# Reshaping a minibinder against a bacterial carrier domain

A serine at the start of a helix, flanked by hydrophobic side chains, marks the binding site on this target, a carrier domain-containing protein from Gammaproteobacteria. A 93-residue minibinder meets it with two helices.

Target sequence: MTISSTTKEFILSCLEKVGVDNRKLAAIAQGADIYGPEGLLDSIHLVGFIAEMGEWMEARTEVSGSFFDILDGDLFENFKNINQIESLLSRRFSDVSFSS

Starting binder: SEEEREKRELEEELIRIFVRAVLLMRRAMRLGGGEMPEEERRLYSRLLDILLDAMRPFREGRVEIEEMRRRLREARELLEIAEEIVEEEEAQQ

Predicted structure:
Amino acid sequence: MTISSTTKEFILSCLEKVGVDNRKLAAIAQGADIYGPEGLLDSIHLVGFIAEMGEWMEARTEVSGSFFDILDGDLFENFKNINQIESLLSRRFSDVSFSS
Amino acid sequence: SEEEREKRELEEELIRIFVRAVLLMRRAMRLGGGEMPEEERRLYSRLLDILLDAMRPFREGRVEIEEMRRRLREARELLEIAEEIVEEEEAQQ
Repeated sequence: MTISSTTKEFILSCLEKVGVDNRKLAAIAQGADIYGPEGLLDSIHLVGFIAEMGEWMEARTEVSGSFFDILDGDLFENFKNINQIESLLSRRFSDVSFSS
Repeated sequence: SEEEREKRELEEELIRIFVRAVLLMRRAMRLGGGEMPEEERRLYSRLLDILLDAMRPFREGRVEIEEMRRRLREARELLEIAEEIVEEEEAQQ
């Protein structure tokens, strides 16, 4: 098992808050697909997860742009697994500290 | 080409509808204290499934314009219904 990042811990926390069970959380932490043909989340959980991240980001005054601007045509690639989501957050919000 | 421009415009519309649906679902969840009536949950599940399924042809480069227009029309109709429900719920505060 590789060392987990603070950003990955944030992602997992948001998934847990929207009701993703522990078996799925463990699989996702190991790189399982989150959304897509073999993805573990249905549409409601995916969107709830996106909304949960957005709510956390809106509580931060240093984030001036809309969090939901990340929702573009690359959605499936960017949300495929935890590493892709971490990469997306690092690219778009490089000055944000994702701590739990 | 004009076909490529039409496809780009459809993709932009799809993303706008999806973002509106995400924000609407968040409002609905807030009104219900983290829970959603079963009828509303079914409505969002159908709406989101249509939107997310519609993204796959764009990702795979297999967009059929008239079929995509049909899908987006259905999604807009469902979104309008969902918006009316949330607006009614907000008015009952």

Every structure and effect on binding here is a model's prediction, not a measurement. Each mutant edits the parent sequence, the best binder so far, and is compared with it. Edits carry forward only where stated.

## Arginine 56 to methionine, arginine 59 to tyrosine

Both arginines, on the binder's second helix, graze target Phe76, and Arg59 also grazes target Glu77. What do uncharged replacements do?

Result: The modelled interaction gets stronger, and both edits are kept. Met56 rests on target Pro37 and Phe76, while Tyr59 meets Phe76 and hydrogen-bonds to Glu77. Covering this nonpolar patch probably helps, though neither edit is tested alone.

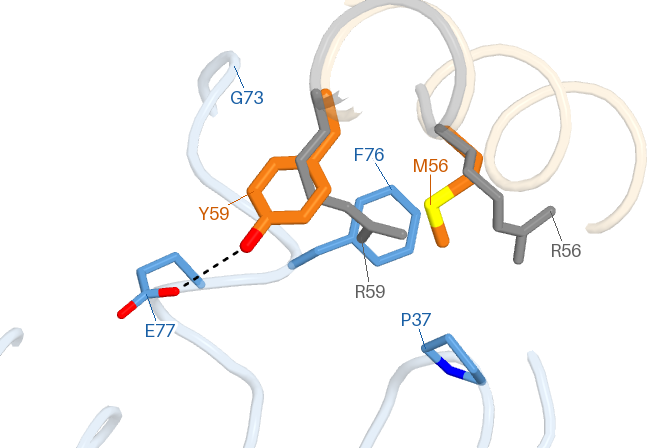
Arginine 56 to methionine and arginine 59 to tyrosine (old side chains gray, new orange) near target Pro37, Phe76 and Glu77 (blue). These views use one predicted model apiece and draw its polar contacts as dashes; the text counts only contacts that most of the models share.

## Arginine 41 to methionine, aspartate 49 to alanine

On the second helix, Arg41 brushes target Ile44 and Asp49 hydrogen-bonds to target Ser43. What if both become nonpolar?

Result: Predicted affinity falls sharply. The binder sits differently, and neither new residue holds a steady contact. Losing the serine bond is a plausible cause.

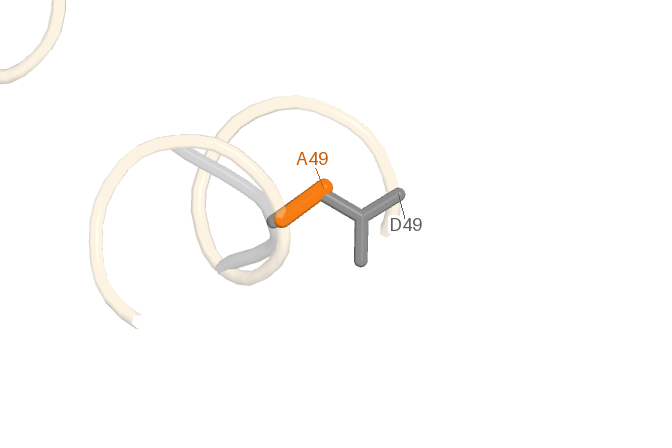
Aspartate 49 to alanine, with the old binder overlaid on the new pose.

## Isoleucine 15 to glutamine, methionine 55 to valine

First-helix Ile15 touches target Asp72, and second-helix Met55 touches target Leu75 and Phe76. How do an amide and a shorter side chain fare?

Result: By the model, binding is much less likely. Gln15 hydrogen-bonds to the backbone of target Leu71, but Val55 misses Leu75 and binder Tyr59 loses its contacts, suggesting a looser second helix.

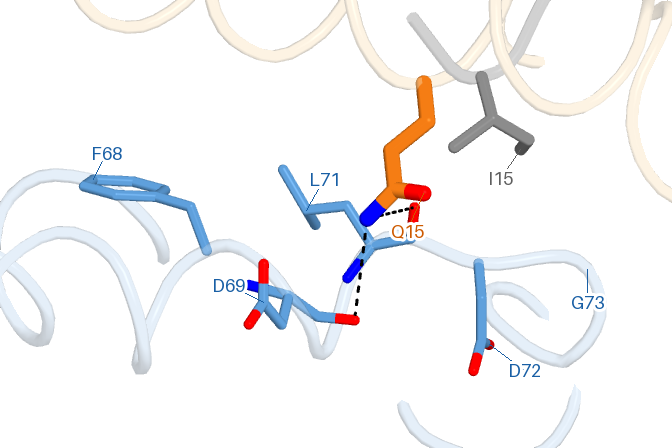
Isoleucine 15 to glutamine beside target Leu71 and Asp72.

## Valine 19 to isoleucine, methionine 25 to leucine

On the first helix, Val19 lies against target Leu71 and Met25 against target Val47. What do conservative swaps do?

Result: The modelled interaction gets weaker. Both positions keep their partners, so the contacts do not explain the loss.

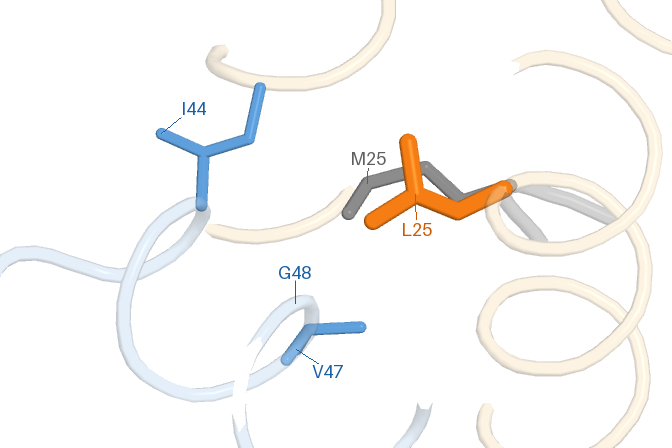
Methionine 25 to leucine near target Ile44, Val47 and Gly48.

## Leucine 48 to valine, methionine 56 to glutamate

Second-helix Leu48 covers target Ser43, Ile44 and Val47, while binder Met56 covers target Pro37 and Phe76. What comes of shortening one and charging the other?

Result: The pair is expected to reduce affinity greatly. Val48 loses Ile44 and Glu56 loses Pro37, although the first helix gains contacts. A carboxylate against Phe76 may be costly.

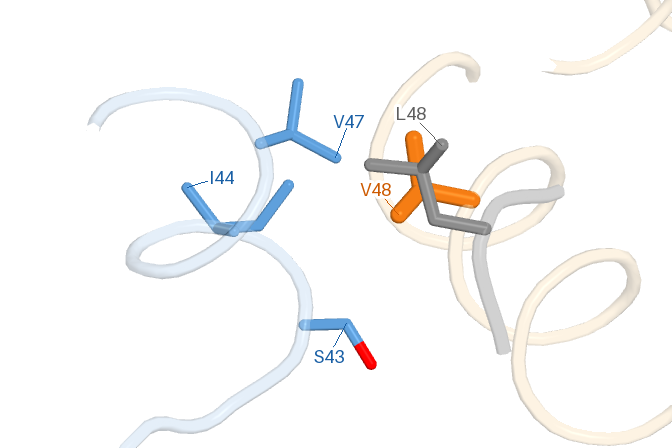
Leucine 48 to valine beside target Ser43, Ile44 and Val47.

## Phenylalanine 18 to tryptophan, leucine 23 to valine, arginine 41 to valine

First-helix Phe18 contacts target Val47, Leu71 and Leu75. Binder Leu23 meets target Phe68, and binder Arg41 skims target Ile44. What does resizing all three do?

Result: The modelled interaction gets far weaker. In an altered pose, Trp18 meets target Ile44 and Val47, Val23 meets target Ala51 and Phe68, and Val41 has no steady partner. The larger ring may not fit the original space.

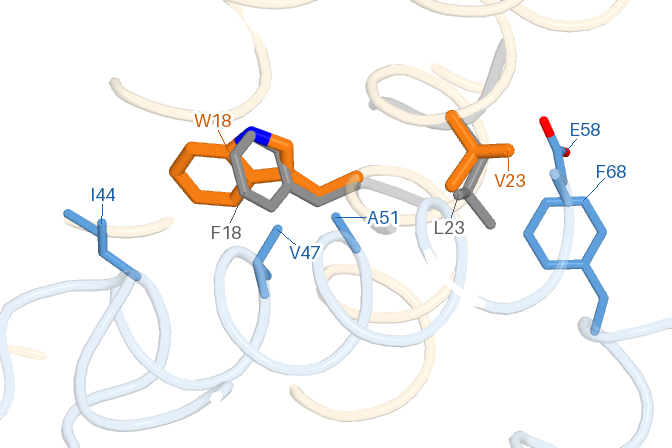
Phenylalanine 18 to tryptophan and leucine 23 to valine near target Ile44, Val47 and Phe68, with the old binder overlaid on the new pose.

## Phenylalanine 18 to leucine, methionine 25 to tyrosine, leucine 48 to alanine

All three original residues touch target Val47. What if two shrink while position 25 gains a ring?

Result: The combination is expected to enhance affinity and becomes the parent sequence. Tyr25 spans target Ile44, Val47 and Gly48, Ala48 keeps target Ser43, and Leu18 only grazes target Leu71 and Leu75. The ring may cover surface the smaller residues vacate, but credit belongs to the set.

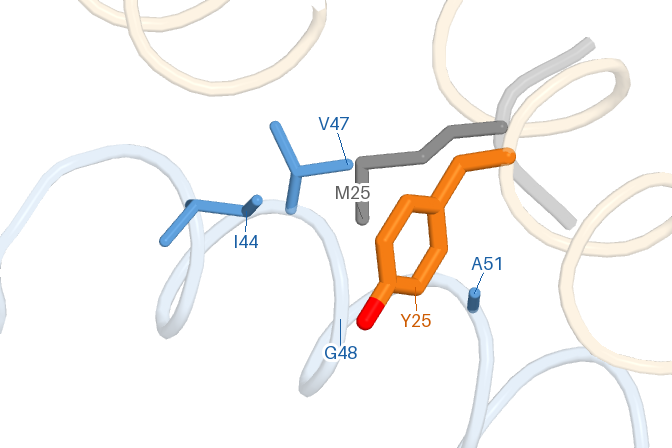
Methionine 25 to tyrosine beside target Ile44, Val47 and Gly48.

## Arginine 41 to tyrosine, leucine 52 to tyrosine

Binder Arg41 now rests on target Ile44. Second-helix Leu52 nestles among target Tyr35, Ser43 and Leu46, with a backbone hydrogen bond to Tyr35. How do tyrosines compare?

Result: Predicted affinity drops steeply. Tyr41 keeps Ile44, and Tyr52 adds target Asp42 and a hydrogen bond to target Leu41's backbone. Binder Met55 and Met56 each lose contact, however, perhaps displaced by the added bulk.

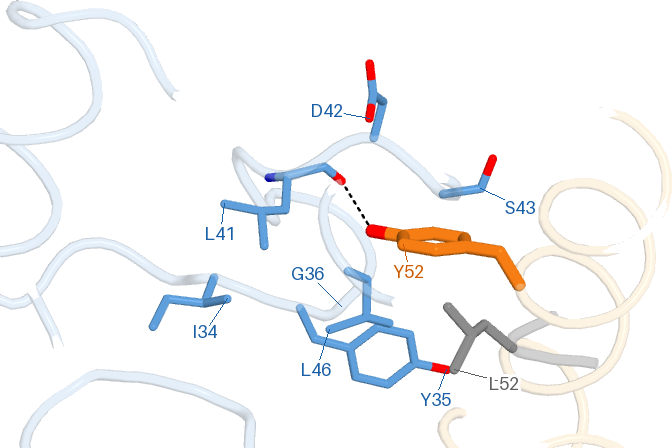
Leucine 52 to tyrosine among target Tyr35, Leu41, Ser43 and Leu46.

## Arginine 26 to isoleucine, tyrosine 44 to methionine, aspartate 53 to glycine

First-helix Arg26 forms a salt bridge with target Glu58. On the second helix, Tyr44 touches target Ile44 and Asp53 has no steady partner. What follows from replacing them?

Result: The modelled interaction is about the same. Ile26 lies against target Ala51 and Glu55, possibly offsetting the lost bridge. Met44 makes only glancing contact, and Gly53 nothing steady.

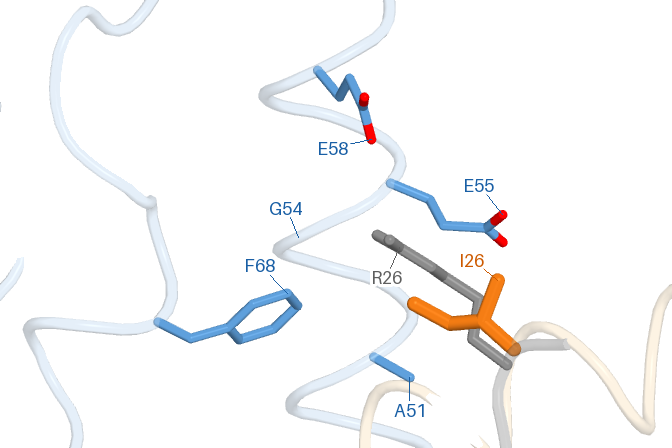
Arginine 26 to isoleucine near target Ala51, Glu55 and Glu58.

## Valine 22 to leucine, arginine 26 to alanine

First-helix Val22 sits among target Ile50, Ala51 and Phe68, a turn from binder Arg26 and its bridge to target Glu58. What if one grows and the other shrinks?

Result: The model finds binding much less likely. Leu22 trades Ala51 for target Val47, and Ala26 touches only target Glu55. Leucine may fit poorly, or alanine may be too small to compensate for the bridge.

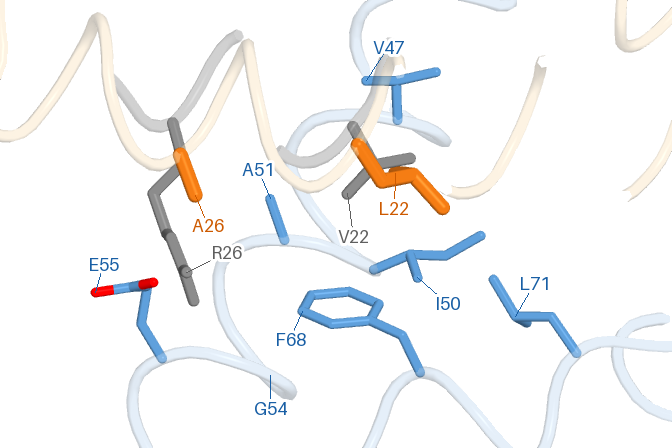
Valine 22 to leucine and arginine 26 to alanine near target Ile50, Glu55 and Phe68.

## Arginine 8 to glutamate, isoleucine 17 to leucine, glutamate 35 to arginine

First-helix Arg8 and Ile17 and binder loop residue Glu35 lack steady target contacts. Does changing them matter?

Result: Expected affinity is essentially unchanged, probably because the replacements also stay out of the interface.

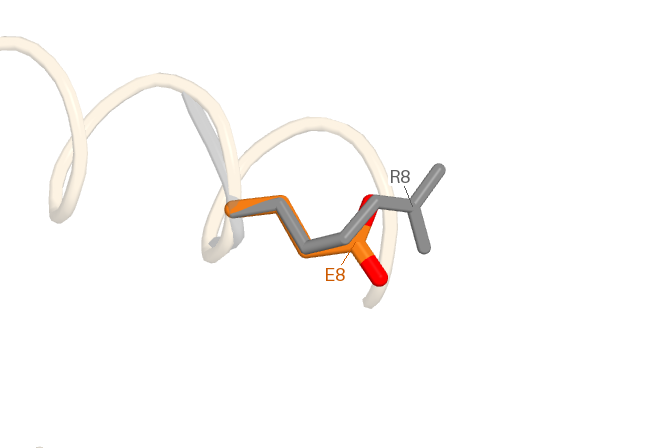
Arginine 8 to glutamate, with no target residue nearby.

## Arginine 41 to lysine, aspartate 49 to arginine

Binder Arg41 contacts target Ile44, and binder Asp49 hydrogen-bonds to target Ser43. What if one charge is preserved and the other reversed?

Result: The modelled interaction gets much weaker. No reliable pose emerges, so new contacts cannot be read. Arginine presumably cannot replace aspartate as a hydrogen-bond acceptor, though both Asp49 mutants also alter position 41.

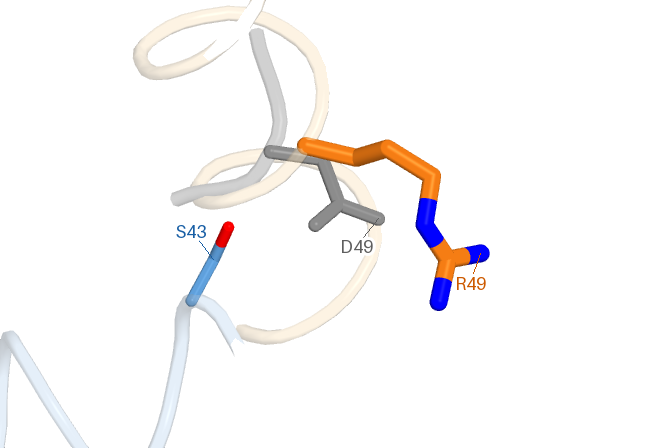
Aspartate 49 to arginine near target Ser43, with the mutant overlaid on the earlier pose.

## Tyrosine 44 to isoleucine, leucine 52 to aspartate

Binder Tyr44 leans on target Ile44, and binder Leu52 on target Tyr35, Ser43 and Leu46. How do a branched residue and an acid fare?

Result: They are expected to reduce affinity severely. The binder shifts, leaving neither in steady contact. A charge is probably unwelcome in Leu52's largely hydrophobic niche.

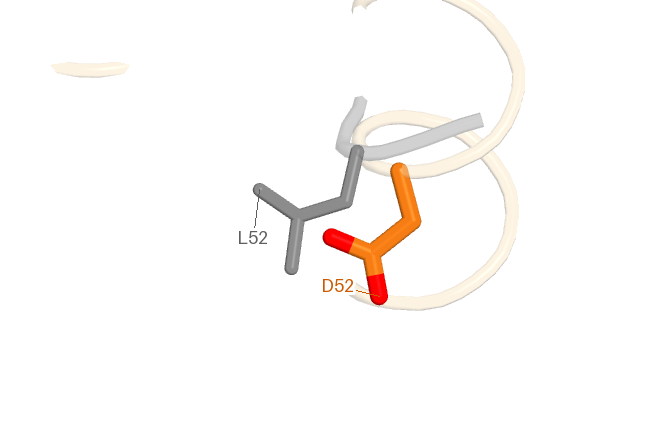
Leucine 52 to aspartate, with the old binder overlaid on the new pose.

## Isoleucine 15 to valine, arginine 26 to lysine, arginine 30 to glutamate

Along the first helix, Ile15 touches target Asp72, Arg26 pairs with target Glu58, and Arg30 brushes target Glu55. What do these replacements bring?

Result: Binding is far less likely, by the model. Val15 keeps Asp72, and Lys26 keeps the bridge and adds Glu55. Glu30 lies near Glu55, so repulsion may contribute, though the edits are not separated.

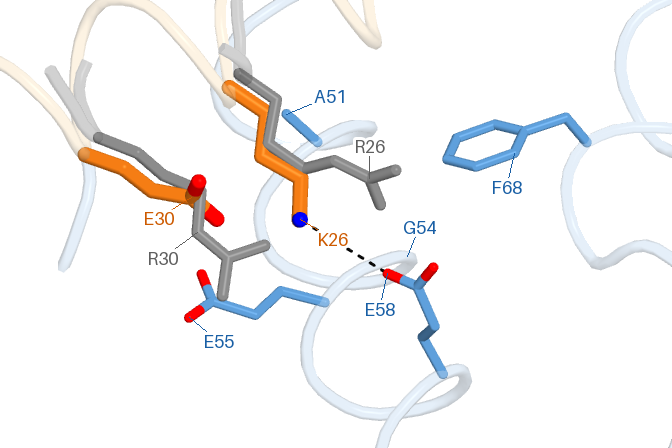
Arginine 26 to lysine and arginine 30 to glutamate near target Glu55 and Glu58.

## Valine 22 to isoleucine, arginine 26 to isoleucine

Binder Val22 contacts target Ile50, Ala51 and Phe68, while binder Arg26 reaches target Glu58. What happens with isoleucine at both?

Result: Predicted affinity holds about level. Ile22 keeps valine's partners, and Ile26 meets target Ala51, Glu55 and Phe68, again suggesting that packing can replace the bridge.

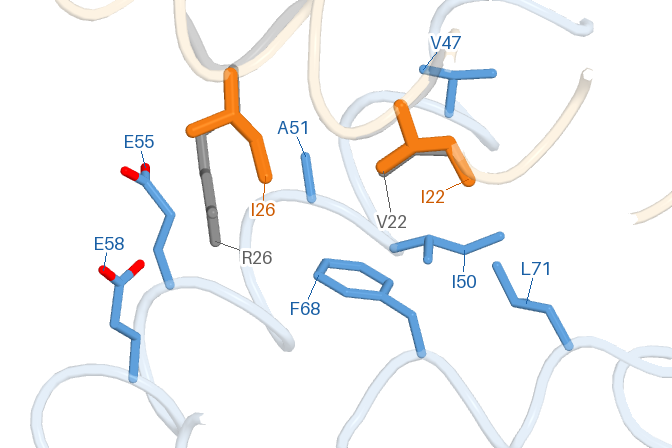
Valine 22 to isoleucine and arginine 26 to isoleucine near target Ile50, Ala51 and Phe68.

## Leucine 52 to proline, methionine 55 to isoleucine

Binder Leu52 meets target Tyr35, Ser43 and Leu46, and binder Met55 now meets target Tyr35, Gly73 and Leu75. What do less flexible residues do?

Result: The modelled interaction weakens greatly. In a changed pose, Pro52 has no steady partner and Ile55 lands on target Ser43 and Ile44. Proline probably distorts the helix while removing leucine's packing.

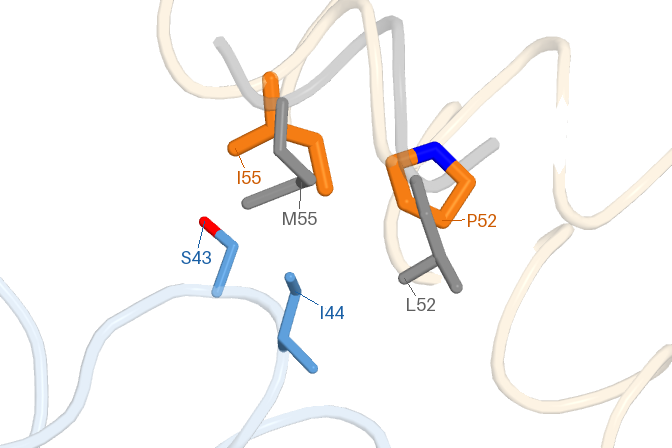
Leucine 52 to proline and methionine 55 to isoleucine with target Ser43 and Ile44, the old binder overlaid on the new pose.

## Tyrosine 25 to leucine, tyrosine 59 to serine

Binder Tyr25 covers target Ile44, Val47 and Gly48, and binder Tyr59 covers target Phe76. What if both rings go?

Result: The edits are expected to reduce affinity. Leu25 retains only Val47, Ser59 merely skims the target, and binder Met56 loses target Pro37. Less buried surface is the likely reason.

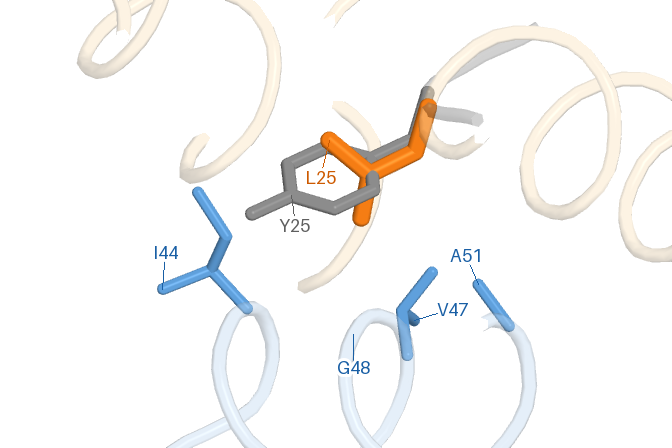
Tyrosine 25 to leucine beside target Ile44, Val47 and Gly48.

## Leucine 23 to isoleucine, arginine 30 to glutamate

Binder Leu23 touches target Phe68, and binder Arg30 grazes target Glu55. How do an isomer and a charge reversal compare?

Result: The modelled interaction hardly changes. Ile23 keeps Phe68, and Glu30 makes no steady contact, suggesting the acid is tolerated when clear of Glu55.

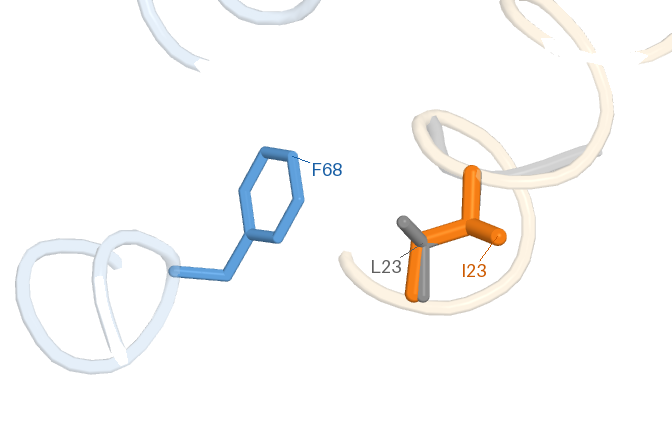
Leucine 23 to isoleucine beside target Phe68.

## Alanine 48 to valine, methionine 55 to tryptophan, tyrosine 59 to methionine

Along the second helix, Ala48 meets target Ser43, Met55 meets target Tyr35, Gly73 and Leu75, and Tyr59 meets target Phe76. What does redistributing bulk do?

Result: The model makes binding less likely. Val48 adds target Val47 and Trp55 trades Tyr35 for Phe76, but Met59 disengages. Binder Leu52 loses Ser43, Leu46 and its backbone bond, possibly unseated by larger neighbors.

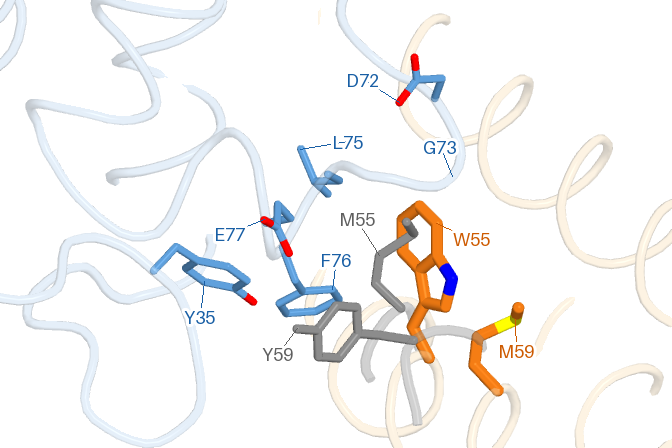
Methionine 55 to tryptophan and tyrosine 59 to methionine near target Gly73, Leu75 and Phe76.

## Which edits make up the best design?

The best design combines arginine 56 to methionine and arginine 59 to tyrosine with phenylalanine 18 to leucine, methionine 25 to tyrosine and leucine 48 to alanine. By the model, it is far more likely to bind than the starting binder, and its interface is confidently predicted.

Final binder: SEEEREKRELEEELIRILVRAVLLYRRAMRLGGGEMPEEERRLYSRLADILLDAMMPFYEGRVEIEEMRRRLREARELLEIAEEIVEEEEAQQ

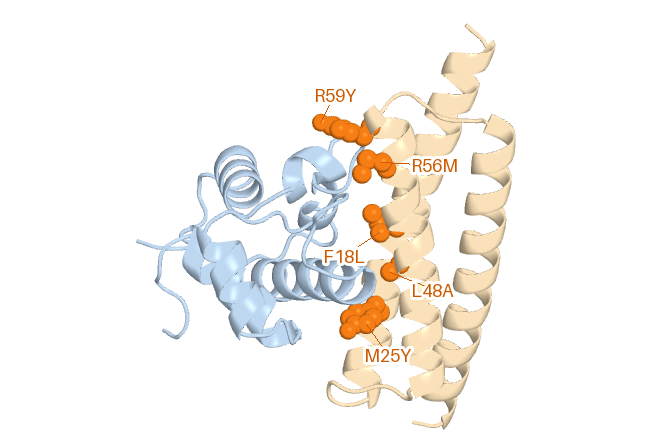
The final complex, target pale blue and binder pale orange, with side chains that differ from the start as orange spheres.

## What does this target want from a binder?

The predictions favor broad hydrophobic coverage, although grouped edits make each position's role an inference. On the binder's second helix, that means leucine at 52 against target Tyr35 and Leu46, methionine at 55 against target Leu75, and methionine at 56 with tyrosine at 59 around target Phe76. Aspartate at 49 supplies a hydrogen bond to target Ser43.

On the first helix, they favor tyrosine at 25 across target Ile44, Val47 and Gly48, accompanied by leucine at 18 and alanine at second-helix position 48. Valine or isoleucine suits 22, and 26 accepts a salt-bridging arginine or a packing isoleucine.

The predictions argue against charge, proline or an aromatic ring at 52, losing the aspartate at 49, tryptophan at 18, and acids placed close to target Phe76 or Glu55.